The target is a putative acyl carrier protein from Pseudomonas.

Target sequence: MNASVAQTCIESKVIALLSGYFPTSQGKIGRCSRLVEDLNVDSVDVVEIIIMLDEAFNVDLPPYQVEAWNSVSDIIHSVAAARGA

Starting nanobody, numbered sequentially along the chain: QVQLVESGGGLVQVGGSLRLSCVVSGSVSDTYSIGWYRQAPGKRREMVADILRRGRLLYAGSVKGRFTISRDNAKKTSYLQMNNVKPEDTGVYYCRLFDKKRYWGQGTQVTVSS

Predicted complex (target, then binder):
Amino acid sequence: MNASVAQTCIESKVIALLSGYFPTSQGKIGRCSRLVEDLNVDSVDVVEIIIMLDEAFNVDLPPYQVEAWNSVSDIIHSVAAARGA
Amino acid sequence: QVQLVESGGGLVQVGGSLRLSCVVSGSVSDTYSIGWYRQAPGKRREMVADILRRGRLLYAGSVKGRFTISRDNAKKTSYLQMNNVKPEDTGVYYCRLFDKKRYWGQGTQVTVSS
Repeated sequence: MNASVAQTCIESKVIALLSGYFPTSQGKIGRCSRLVEDLNVDSVDVVEIIIMLDEAFNVDLPPYQVEAWNSVSDIIHSVAAARGA
Repeated sequence: QVQLVESGGGLVQVGGSLRLSCVVSGSVSDTYSIGWYRQAPGKRREMVADILRRGRLLYAGSVKGRFTISRDNAKKTSYLQMNNVKPEDTGVYYCRLFDKKRYWGQGTQVTVSS
């Protein structure tokens, strides 16, 4: 699977997981959605997201990447990097 | 259904130690995550420590080196060993379990006195 196709699969699955986690009243989630400003993510939500990603992708996300998350795009990149390693 | 019962909270002097326990009852898989969260008055609930389903340990930066999370699968119990406690550790401590759904305990109060 080339990098472009692998990234699209990861992006779609991450967005699906997050959409199932957050209430539908928050509108449509995309890669540009901001975690705090758009999704009202707190420290509990971050751990929930890590657990969902661990289960879905079997990845061990580095703390420095998680600490730097601002948008859904950052999450997608973290998962892609962990899968590629 | 899953229930979580915390115990071990109370008063502790600055610099002292306290051990919290969380007993899990009900049907859970072999690969659940379990952790400890806390909420101080007027603040949002924050992660303290968590054991992910593959065994990775997560700690808040403010507690690294002072707190240790562990679990005893035979007893279905998670422990939070709190050493060298500080006034900012005061709050209600909640046990949380994730096994396809999240489950919360009712919390146990920890108060650090000077």

Every structure and binding effect described here is a computational prediction, not a measurement.

## Variant 1: R56→D + F98→Y

The substitutions fall in the binder's CDR2 and CDR3, respectively. The starting design has no reliable placement on the target, so the old residues have no assignable contacts. The variant is predicted to bind more tightly and becomes the working design. Binder Y98 rests against target I51, M52 and E55, while binder D56 sits near the like-charged target D60. The tyrosine's contacts look more favorable, but neither substitution is tested alone.

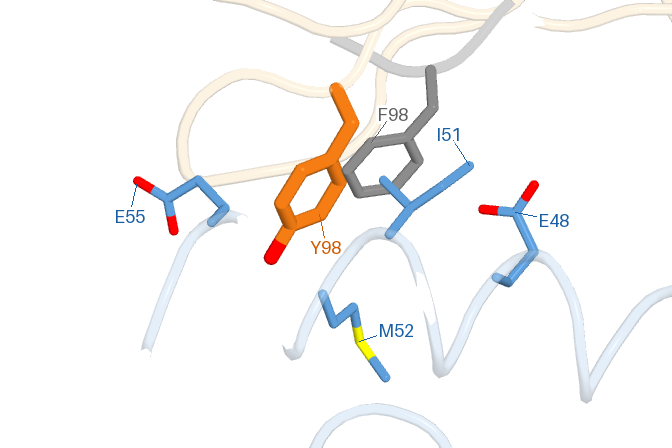
F98→Y beside target E48, I51, M52 and E55, with the old side chain gray, the new one orange and target residues blue. Here and below, any dashes link polar atoms that lie close in one sampled model; the text counts only contacts that most of the models share.

## Variant 2: R54→N

Binder R54, in CDR2, forms a salt bridge with target D54 and a hydrogen bond to target N58. With asparagine, computed binding goes down sharply. The variant has no dependable pose, possibly because a short, neutral amide gives up the charge pair and offers little nonpolar surface in return.

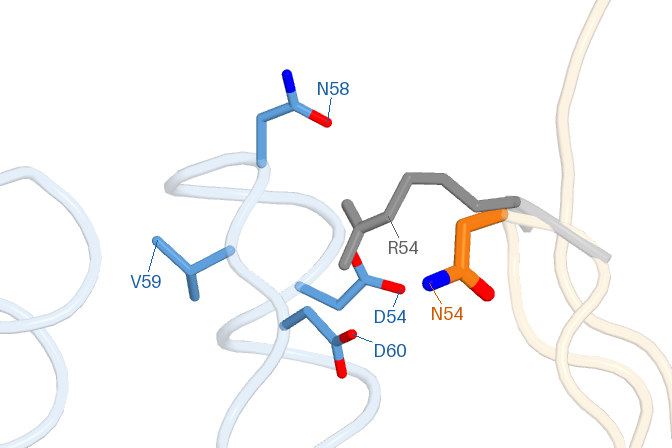
R54→N, overlaid on the working design's pose, with target D54, N58, V59 and D60.

## Variant 3: R54→N + Y98→L

The same replacement of the arginine facing target D54 and N58 comes with leucine for binder Y98, which touches target I51, M52 and E55. The pair is predicted to bind much more weakly, and no trustworthy contacts emerge. R54→N does comparable damage alone, so little can be learned about the leucine.

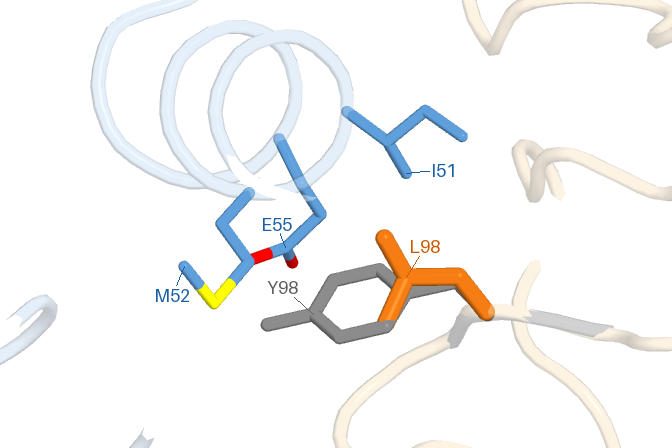
Y98→L, overlaid on the working design's pose, with target I51, M52 and E55.

## Variant 4: T31→S + R54→N

Binder T31, in CDR1, makes no consistent contact, while binder R54 engages target D54 and N58. Computed binding again falls steeply, and the binder's placement is uncertain. Removing a methyl group in CDR1 evidently does not offset the asparagine.

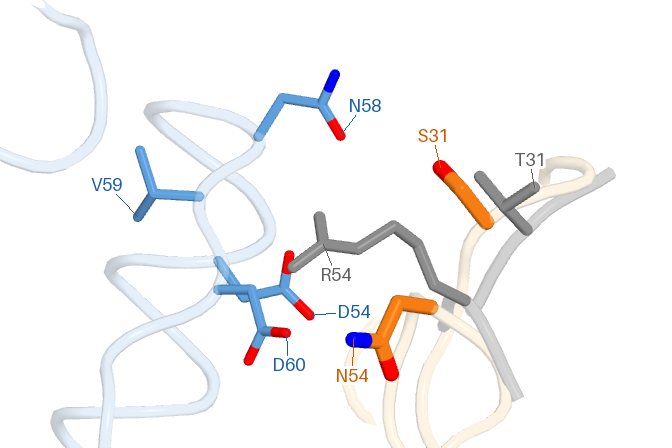
T31→S + R54→N, overlaid on the working design's pose, with target D54, N58, V59 and D60.

## Variant 5: R102→Y

In CDR3, binder R102 lies against target Y21 and E48, forming a salt bridge with the latter. The tyrosine variant is predicted to bind far more weakly. It settles into no reliable pose, probably because an aromatic ring cannot replace the positive charge beside the glutamate.

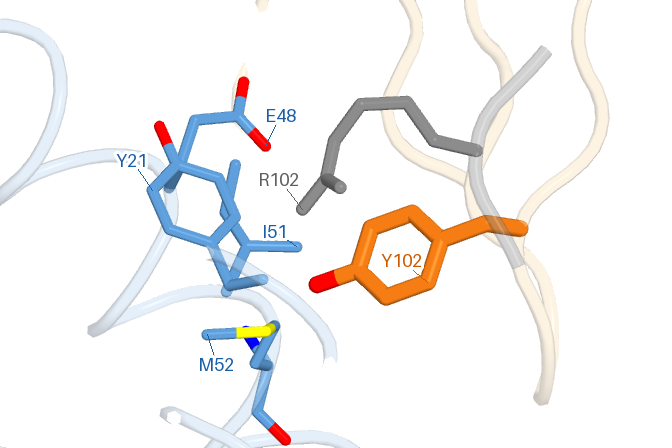
R102→Y with target Y21, E48, I51 and M52.

## Variant 6: R54→I + Y98→I

Isoleucine replaces both binder R54, the partner of target D54 and N58, and binder Y98, which covers target I51, M52 and E55. Computed binding goes down, and the new contacts cannot be assigned. A side chain branched next to the backbone may fit poorly at either site, but the effects cannot be separated.

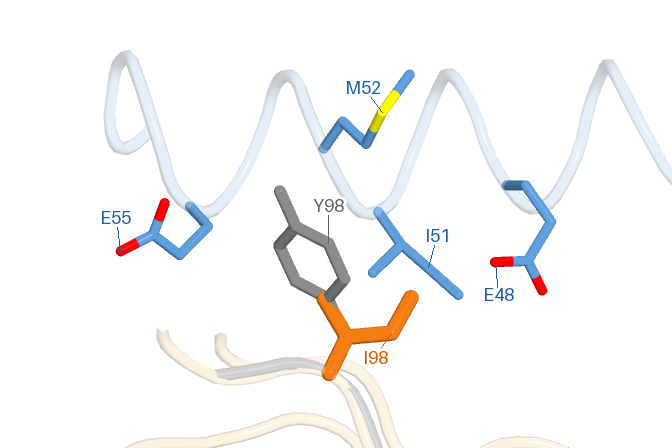
Y98→I, overlaid on the working design's pose, with target E48, I51, M52 and E55.

## Variant 7: S33→T + R96→K

Binder S33, in CDR1, grazes target I51, and binder R96, in CDR3, leans on target E48 in a salt bridge. The variant is predicted to bind much more weakly and lacks a well-defined pose. Lysine keeps the charge but may miss arginine's reach and geometry, or threonine's extra methyl may crowd the interface.

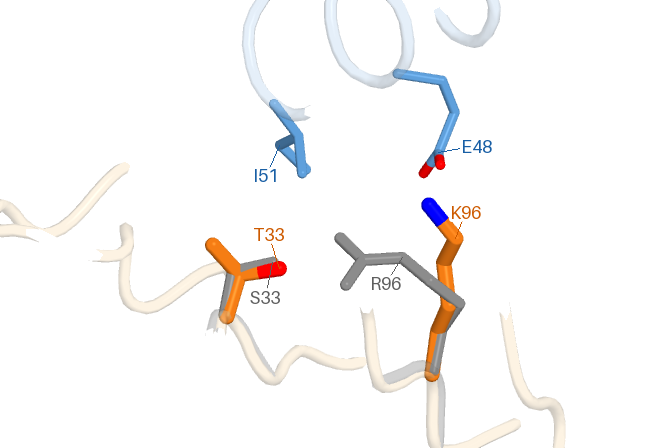
S33→T + R96→K, overlaid on the working design's pose, with target E48 and I51.

## Variant 8: R54→L

Leucine alone replaces binder R54, removing the group that bonds with target D54 and N58. Computed binding goes up by a large margin, and this becomes the working design.

Binder L54 lies against target D60, and the pose shifts. Binder M47 now touches target S43 and hydrogen-bonds to it through its backbone, while binder L52 meets target I50. Binder Y37 loses its hydrogen bond to target E48, and binder R53 loses its packing and hydrogen bond with target D54. The salt bridge at binder position 54 is therefore dispensable. Leucine seems to favor a better seating that the similarly sized but polar asparagine does not.

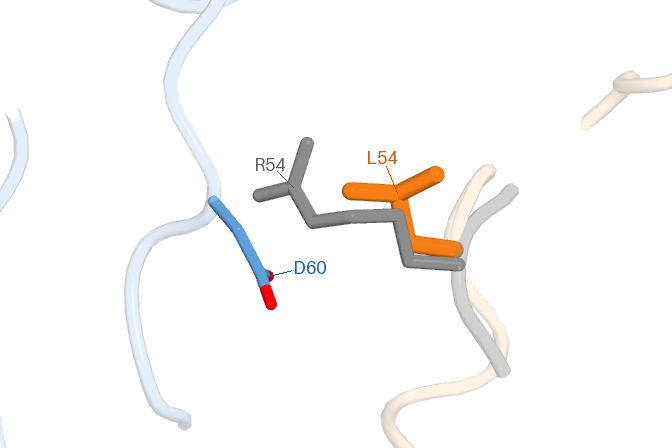
R54→L with target D60, the earlier binder overlaid on the new pose.

## Variant 9: Y98→R

Binder Y98 now contacts target I51 and hydrogen-bonds to target E55. With arginine, the binder is predicted to bind far more weakly and cannot be placed reliably. Despite the nearby glutamates, a charged group may be a poor partner for the nonpolar surface at target I51.

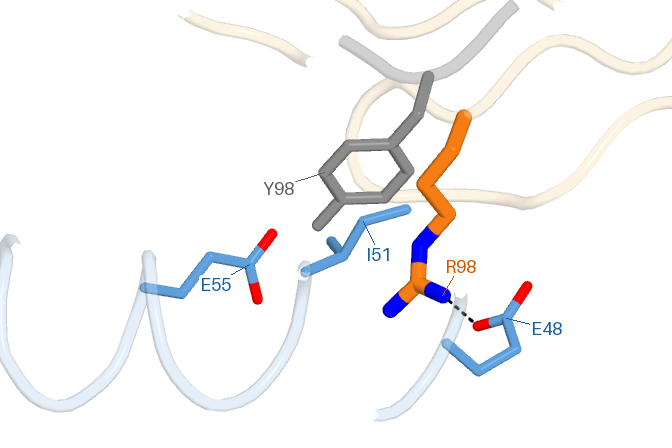
Y98→R with target E48, I51 and E55.

## Variant 10: Y98→H

Histidine puts a smaller ring in place of the tyrosine that meets target I51 and E55. Computed binding is about the same, and the working design keeps tyrosine. Binder H98 holds the contact with target I51 without the hydrogen bond to E55, suggesting that this bond contributes little.

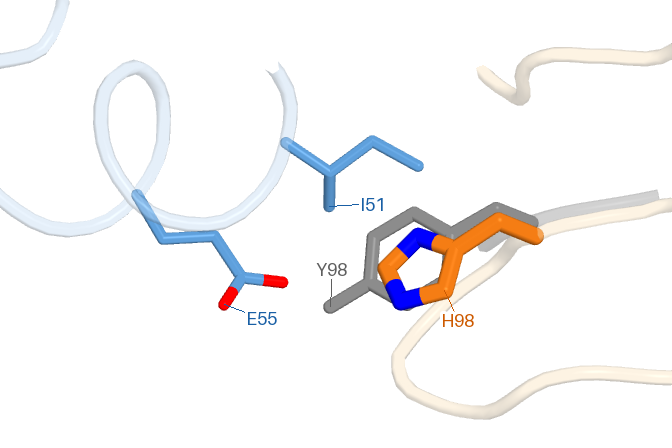
Y98→H with target I51 and E55.

## Variant 11: L58→M + Y98→T

Binder L58, in CDR2, sits against target P63, and binder Y98 against target I51 and E55. Computed binding drops a long way. Binder M58 reaches target I50 as well as P63, and binder T98 still touches target I51, so the contacts do not explain so large a loss. Threonine may cover that surface too thinly, but the methionine could also be responsible.

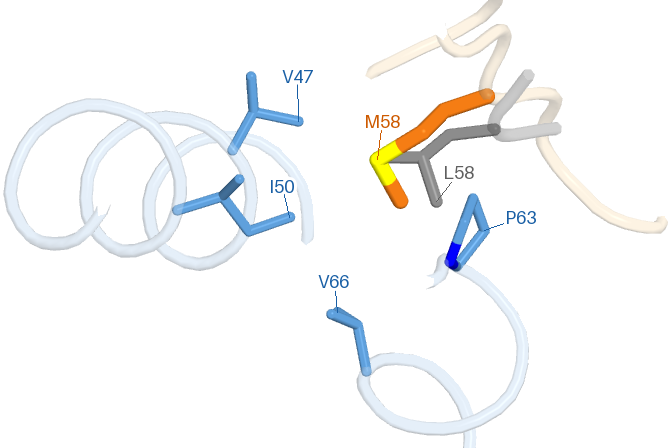
L58→M with target V47, I50, P63 and V66.

## Variant 12: D50→T

Binder D50, in CDR2, only brushes target V47. The threonine variant is predicted to bind more tightly and is carried forward. Its own contact is just as light, but binder R53 now lies against target D54 and hydrogen-bonds to target N58. Binder Y98 gains contact with target V47 and loses its bond to target E55. Removing a carboxylate beside a nonpolar patch on an acidic surface plausibly lets the surrounding residues settle better.

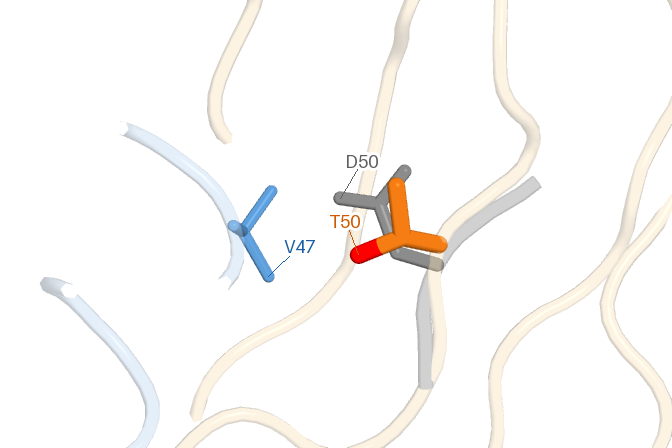
D50→T with target V47.

## Variant 13: L54→W + Y98→F

Binder L54 touches target D60, and binder Y98 touches target V47 and I51. Computed binding goes up, and both substitutions enter the working design. Binder W54 spreads across target D54, N58, V59 and D60, hydrogen-bonding to D54 and the backbone of V59. Binder F98 keeps the tyrosine's contacts. Tryptophan's broad ring and NH donor look well suited to this helix end and loop, although its share of the gain is not isolated.

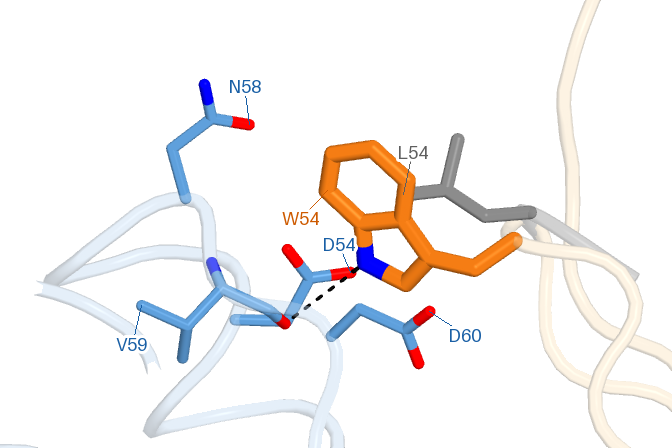
L54→W with target D54, N58, V59 and D60.

## Variant 14: R102→N

At this stage binder R102 forms salt bridges with target E48 and E55. The asparagine variant is predicted to bind much more weakly. Binder N102 scarcely reaches target E48, and binder F98 loses touch with target V47. Together with the tyrosine result, this points to a need for a long, positively charged side chain.

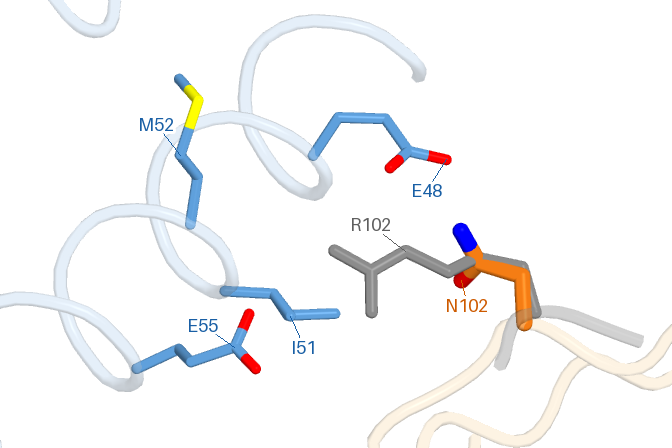
R102→N with target E48, I51, M52 and E55.

## Variant 15: L57→I + L58→Q

Both of these CDR2 leucines meet target P63, L57 only marginally. Computed binding goes down steeply. The pose shifts, leaving binder I57 without a consistent partner, while binder Q58 hydrogen-bonds to target S43 and binder R102 picks up target Y21. Binder M47 loses its hold on target S43, and binder L52 leaves target I50. Glutamine may trade nonpolar packing for a competing hydrogen bond, though the isoleucine could contribute.

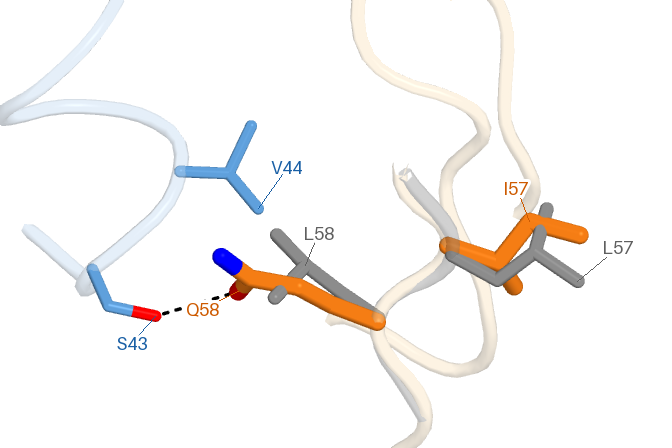
L57→I + L58→Q with target S43 and V44, the earlier binder overlaid on the new pose.

## Variant 16: F98→M

Binder F98 lies over target V47 and I51. With methionine, computed binding is essentially unchanged, and phenylalanine stays. Binder M98 touches the same residues, suggesting that nonpolar coverage matters more here than an aromatic ring.

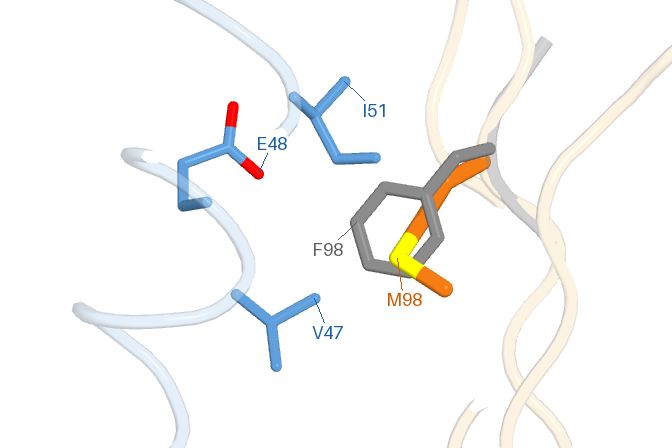
F98→M with target V47, E48 and I51.

## The final design

The best design is variant 13, which carries D50→T + R54→W + R56→D relative to the start, with position 98 back at phenylalanine. It is predicted to bind far more tightly than the starting nanobody, with a confidently modelled interface.

Final sequence: QVQLVESGGGLVQVGGSLRLSCVVSGSVSDTYSIGWYRQAPGKRREMVATILRWGDLLYAGSVKGRFTISRDNAKKTSYLQMNNVKPEDTGVYYCRLFDKKRYWGQGTQVTVSS

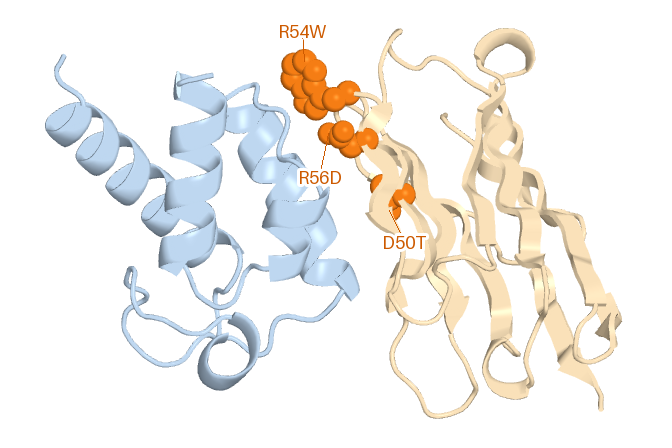
The final complex, with the target pale blue, the binder pale orange and the side chains that differ from the start as orange spheres.

## What this target wants

The predictions favor a binder that covers the nonpolar helical surface at target V47, I50 and I51 and meets the surrounding acids with positive charges. Binder R96 pairs with target E48, R102 with target E48 and E55, and R53 with target D54. In the binder's framework, R44 pairs with target D42 and K64 with target E67, while Y37 covers target V44 and M47 meets target S43 and V47. These framework roles rest on the modelled contacts alone, as do those of binder R53 and of binder L52 against target I50.

Binder position 98 favors a sizeable, uncharged side chain over target I51: phenylalanine, tyrosine, histidine and methionine are all accommodated. Position 54 does best with leucine or tryptophan against the target loop around D60. Position 50 prefers threonine to aspartate, and position 58 is best left as leucine against target P63. Binder D56 also touches that proline, but it lies near target D60 and is never tested alone, so its charge is not an established preference.

The predictions argue against asparagine at binder position 54, arginine at 98 and neutral replacements for R102. Lysine at 96, methionine or glutamine at 58, isoleucine at 54, and isoleucine or threonine at 98 also warrant caution, though each appears only alongside another substitution.